The target is an aminotransferase class III-fold pyridoxal phosphate-dependent enzyme from Gammaproteobacteria, or possibly one domain of it: ANIKRIEQQLSQYLTPLSQLDYVADVRVLGAIGVVELTFNVDMKTLQQQFVDRGIWIRPFGKLVYVMPPYVITQQKLSDLLEQLVDVVKTLQGAH

The starting binder is an antibody Fv: VH: QVQLQQPGSELVRPGASVKLSCKASGYTIINLLIHWVKQRPGQGLEWIGNIRPVKDKTNYNEKFKRKATLTVDTSSNTAYMELSSLTSEDSAVYFCTVLSRDYWGQGTSVTVSS VL: DVVMTQTPLSLPVSLGDQASISCRSSQSFLYSYALSFFHWYLQKPGQSPKLLIYKASELASGVPDRFSGSGSGTDFTLKISRVEAEDLGVYFCSQSLKNPITFGGGTKLEIK

The site spans a helical stretch from Gln12 to Gln19, a loop from Leu20 to Val23, strand residues including Ala24, Asp25 and Glu36, and a helix bearing Glu82, Val85, Lys89 and Gln92. The heavy chain mainly meets the loop and strands, and the light chain the helices. Binder residues are marked heavy or light and numbered sequentially along each chain; unmarked residues belong to the target.

All structures are predicted, and outcomes come from scoring their interfaces rather than from measurement. Each candidate is compared with its parent, the best design so far.

## Candidate 1: light 36

Changing light serine 36 to glutamate leaves the score about level. In CDR-L1, the serine's hydrogen bond to Lys89 becomes a salt bridge, while light Tyr33 loses its bond to the Gln12 backbone. Gain and loss may cancel, and serine stays.

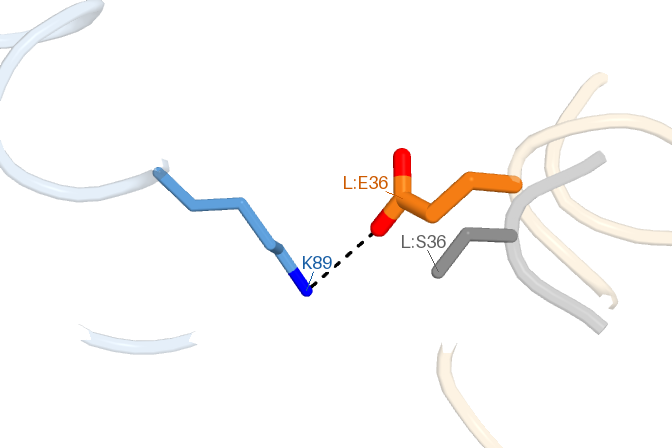
Light serine 36 to glutamate beside Lys89, with the old side chain gray, the new one orange and the target blue. Here and below, any dashes link polar atoms that lie close in one sampled model; the discussion ignores those that don't recur across predictions.

## Candidate 2: heavy 52

Heavy arginine 52 to histidine gives a poorer predicted binder and is dropped. From CDR-H2, arginine hydrogen-bonds to the backbone of Ser18, Leu20, Asp21 and Val23. Histidine still rests against Ala24 but retains only the Asp21 bond, probably because its short ring cannot span the loop.

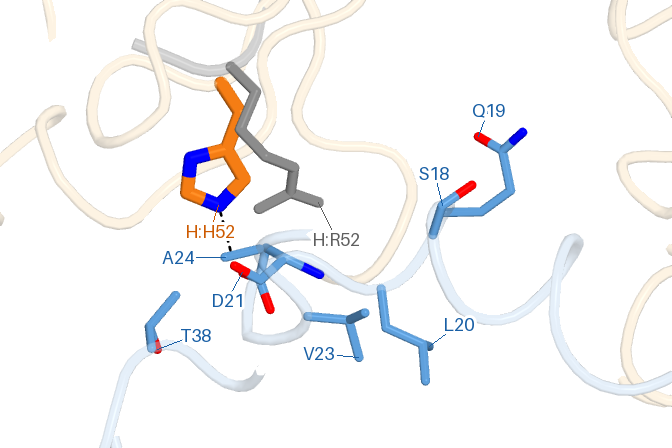
Heavy arginine 52 to histidine, with target Ser18, Leu20, Asp21, Val23 and Ala24.

## Candidate 3: heavy 57

Heavy lysine 57 to tyrosine scores much like the parent, which is retained. This CDR-H2 position trades a salt bridge with Asp25 for a hydrogen bond and packing against the same residue, suggesting that a neutral donor can stand in for the charge.

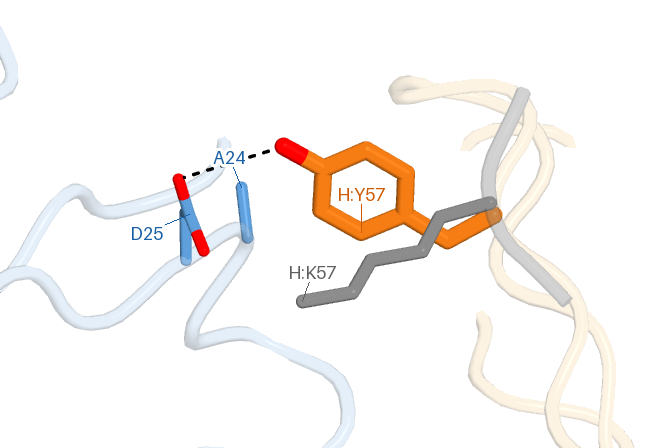
Heavy lysine 57 to tyrosine, near target Ala24 and Asp25.

## Candidate 4: heavy 35

Heavy histidine 35 to lysine is superior by the score and is carried forward. The CDR-H1 histidine only grazes Gln19, whereas lysine forms a hydrogen bond with it, plausibly through its longer, flexible reach. Nearby packing also grows: heavy Leu33 and heavy Val98 meet Asp21, and heavy Ser100 meets Leu20.

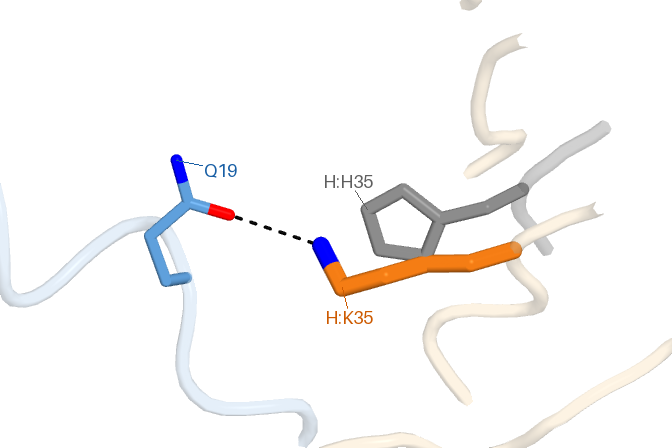
Heavy histidine 35 to lysine, beside target Gln19.

## Candidate 5: light 33

Changing light tyrosine 33 to isoleucine makes no clear difference to the score, so tyrosine remains. In CDR-L1, it bonds to the backbone of Gln12 and Tyr13 and lies against Tyr13, Glu82 and Val85. Isoleucine keeps only the Tyr13 and Val85 packing, and light Ile101 loses contact with Gln19. Covering the nonpolar patch may matter more here than hydrogen bonding.

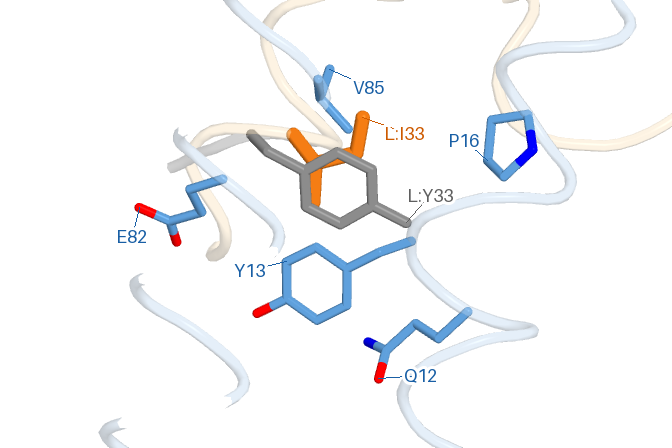
Light tyrosine 33 to isoleucine, with target Gln12, Tyr13, Glu82 and Val85.

## Candidate 6: light 33

Light tyrosine 33 to tryptophan yields a comparable predicted binder and is not adopted. The larger ring covers Gln12, Tyr13, Glu82 and Val85 without tyrosine's backbone bonds, and light Tyr31 loses its bond to Gln12. Tyrosine, isoleucine and tryptophan all contact Tyr13 and Val85, which may explain their similar standing.

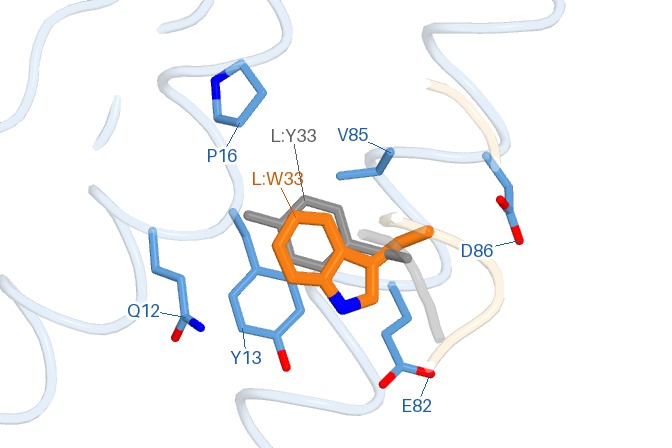
Light tyrosine 33 to tryptophan, among target Gln12, Tyr13, Glu82 and Val85.

## Candidate 7: light 99

With light asparagine 99 changed to tyrosine, the score is essentially unmoved and the parent stands. This CDR-L3 position keeps its hydrogen bond to Gln19 and adds packing there. However, heavy Leu33 and heavy Val98 lose their packing with Asp21, as does heavy Ser100 with Leu20, possibly offsetting the gain.

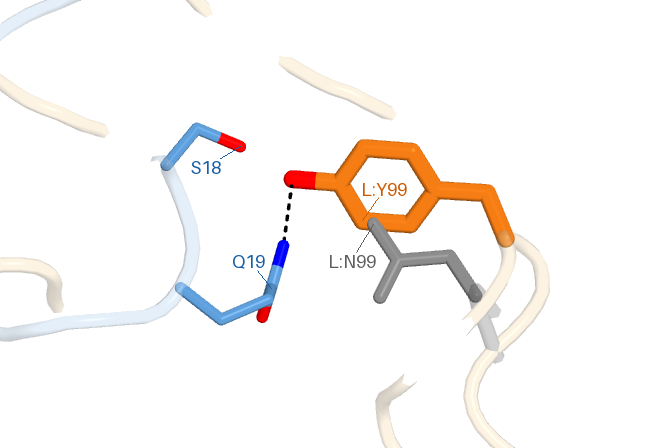
Light asparagine 99 to tyrosine, near target Ser18 and Gln19.

## Candidate 8: light 31

Light tyrosine 31 to glutamine produces a better predicted binder, which becomes the parent. The CDR-L1 tyrosine bonds to Gln12 and leans against Gln12 and Tyr13; glutamine hydrogen-bonds to both. Its slimmer amide, both donor and acceptor, may suit these polar groups better. Light Tyr33 also gains a bond to Gln12 while losing its bond to the Tyr13 backbone.

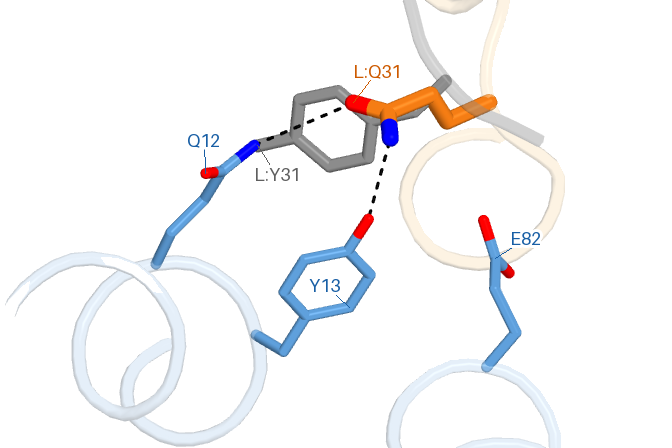
Light tyrosine 31 to glutamine, with target Gln12, Tyr13 and Glu82.

## Candidate 9: heavy 52

Heavy arginine 52 to isoleucine is far inferior by the score and is discarded. In the parent, arginine bonds to the backbone of Ser18, Leu20, Asp21, Val23 and Ala24. The candidate cannot be placed reliably on the target, so its contacts are unknown, but isoleucine's lack of side-chain donors is a likely cause.

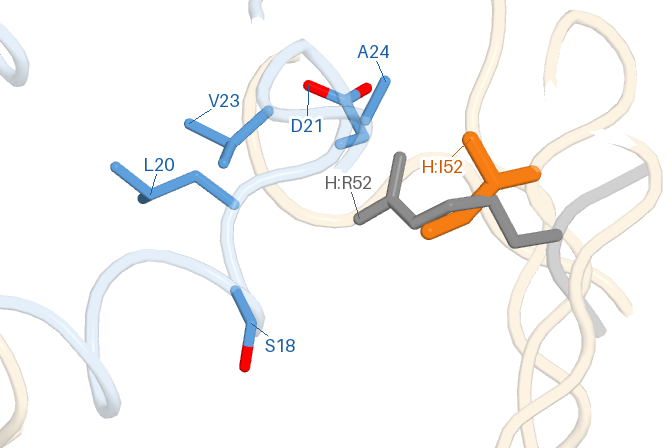
Heavy arginine 52 to isoleucine, with target Ser18, Leu20, Asp21, Val23 and Ala24.

## Candidate 10: heavy 52

Changing heavy arginine 52 to lysine makes a poorer predicted binder, so arginine stays. Lysine keeps the backbone bonds to Ser18 and Val23 but loses those to Leu20, Asp21 and Ala24. Added packing with Val23, contact between heavy Val54 and Ala24, and a regained salt bridge from heavy Lys57 to Asp25 do not compensate. Positive charge alone appears insufficient.

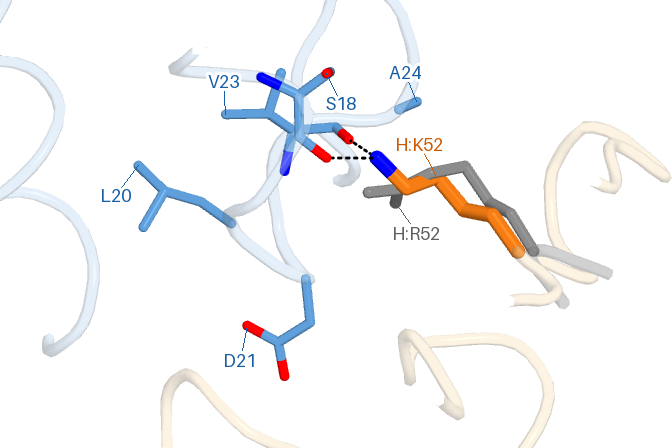
Heavy arginine 52 to lysine, with target Ser18, Leu20, Asp21, Val23 and Ala24.

## Candidate 11: heavy 52

Heavy arginine 52 to tyrosine gives a much poorer predicted binder and is rejected. No dependable bound arrangement emerges from which to read contacts. A rigid ring with a lone hydroxyl presumably cannot reproduce arginine's spread of bonds along the loop backbone.

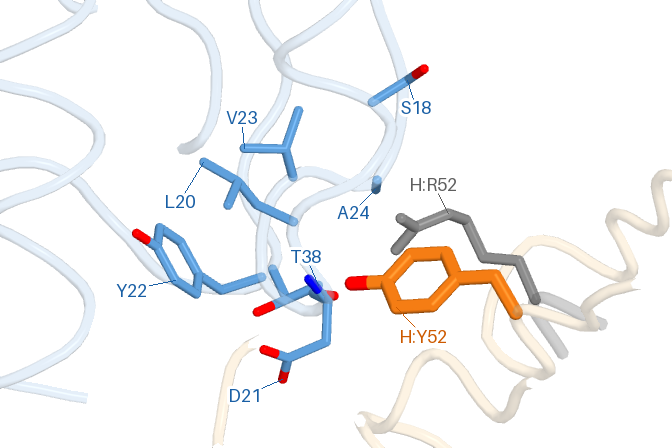
Heavy arginine 52 to tyrosine, overlaid on the parent's pose near target Ser18, Leu20, Asp21, Val23 and Ala24.

## Candidate 12: heavy 27

Heavy tyrosine 27 to lysine is superior by the score and supplies the new parent. The CDR-H1 tyrosine has no consistent target contact, while lysine forms a salt bridge with Asp21 and a hydrogen bond to the His95 backbone. Heavy Arg101 also gains a bond to the Gln92 backbone. The acidic Asp21 seems to welcome another positive partner.

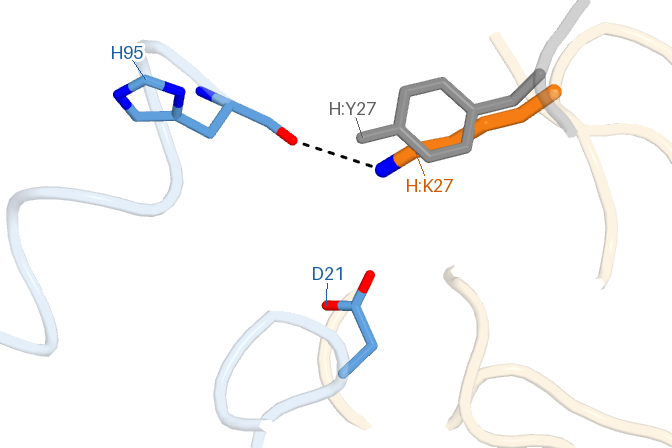
Heavy tyrosine 27 to lysine, near target Asp21 and His95.

## Candidate 13: heavy 101

Changing heavy arginine 101 to leucine leaves the candidate far inferior by the score, and arginine is kept. From CDR-H3, arginine forms a salt bridge with Asp21 and bonds to the backbone of Gln92 and His95. Leucine merely rests against Asp21 and Gln92. Heavy Arg52 also loses its bonds to Ser18 and Ala24, and heavy Leu33 trades packing for a backbone hydrogen bond at Asp21. The cost probably combines lost polar contacts with this wider disturbance.

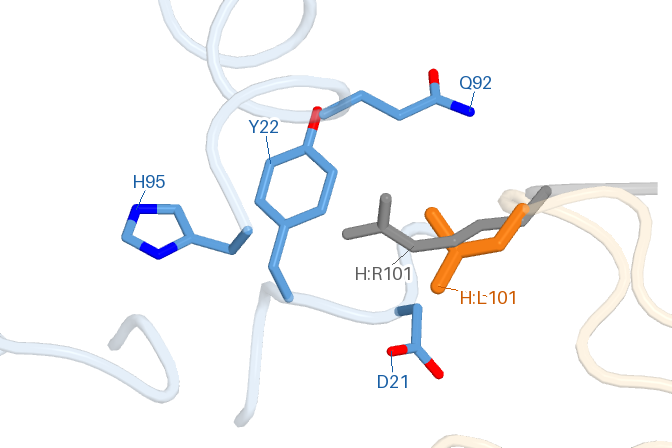
Heavy arginine 101 to leucine, with target Asp21, Tyr22, Gln92 and His95.

## Candidate 14: heavy 52

Heavy arginine 52 to lysine, now in the parent carrying heavy Lys27, is again inferior by the score and is set aside. Of arginine's backbone bonds, only those to Ser18 and Val23 survive. Heavy Val54 gains contact with Ala24, but heavy Ser100 loses its bonds to Asp21, and light Tyr33 its backbone bond to Glu82. The added charge near Asp21 does not rescue the change.

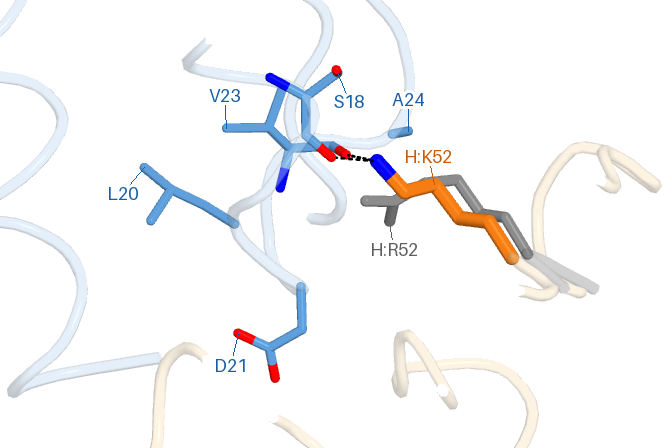
Heavy arginine 52 to lysine, beside target Ser18, Leu20, Asp21, Val23 and Ala24.

## Candidate 15: heavy 32

Heavy leucine 32 to valine is on a par with the parent by the score and is not taken up. Both CDR-H1 side chains only brush Asp21, so the shortening probably alters little at the interface.

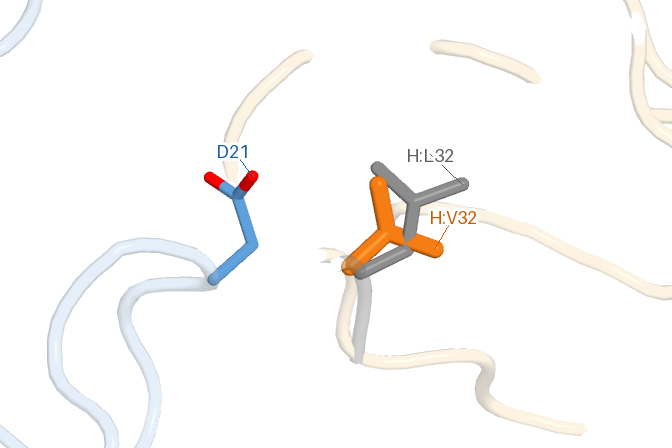
Heavy leucine 32 to valine, near target Asp21.

## The resulting design

The best design overall is candidate 12: VH: QVQLQQPGSELVRPGASVKLSCKASGKTIINLLIKWVKQRPGQGLEWIGNIRPVKDKTNYNEKFKRKATLTVDTSSNTAYMELSSLTSEDSAVYFCTVLSRDYWGQGTSVTVSS VL: DVVMTQTPLSLPVSLGDQASISCRSSQSFLQSYALSFFHWYLQKPGQSPKLLIYKASELASGVPDRFSGSGSGTDFTLKISRVEAEDLGVYFCSQSLKNPITFGGGTKLEIK

It combines heavy histidine 35 to lysine, light tyrosine 31 to glutamine and heavy tyrosine 27 to lysine. It is a far better predicted binder than the start, with an interface modelled at moderate confidence.

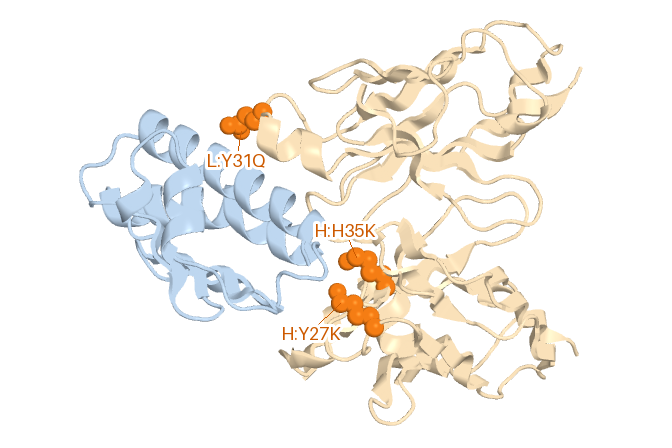
The whole final complex, with the target pale blue, the binder pale orange and side chains that differ from the start as orange spheres.

## What the predictions favor

The predictions favor an interface centered on the target's Asp21 loop and carried by arginines at heavy 52 and heavy 101. At heavy 52, the broad guanidinium group appears suited to bonding along the exposed backbone. At heavy 101, it pairs with Asp21 and reaches the backbone of Gln92 and His95.

Around this center, they favor flexible polar side chains: lysine at heavy 27 for Asp21 and His95, lysine at heavy 35 for Gln19, and glutamine at light 31 for Gln12 and Tyr13. Light 33 accepts aromatic or aliphatic bulk against Tyr13 and Val85. The alternatives tried at light 36, light 99, heavy 32 and heavy 57 are tolerated without clear gain.

The changes to avoid are replacements of those arginines. Lysine or histidine at heavy 52 weakens predicted binding, and isoleucine or tyrosine there, or leucine at heavy 101, weakens it greatly.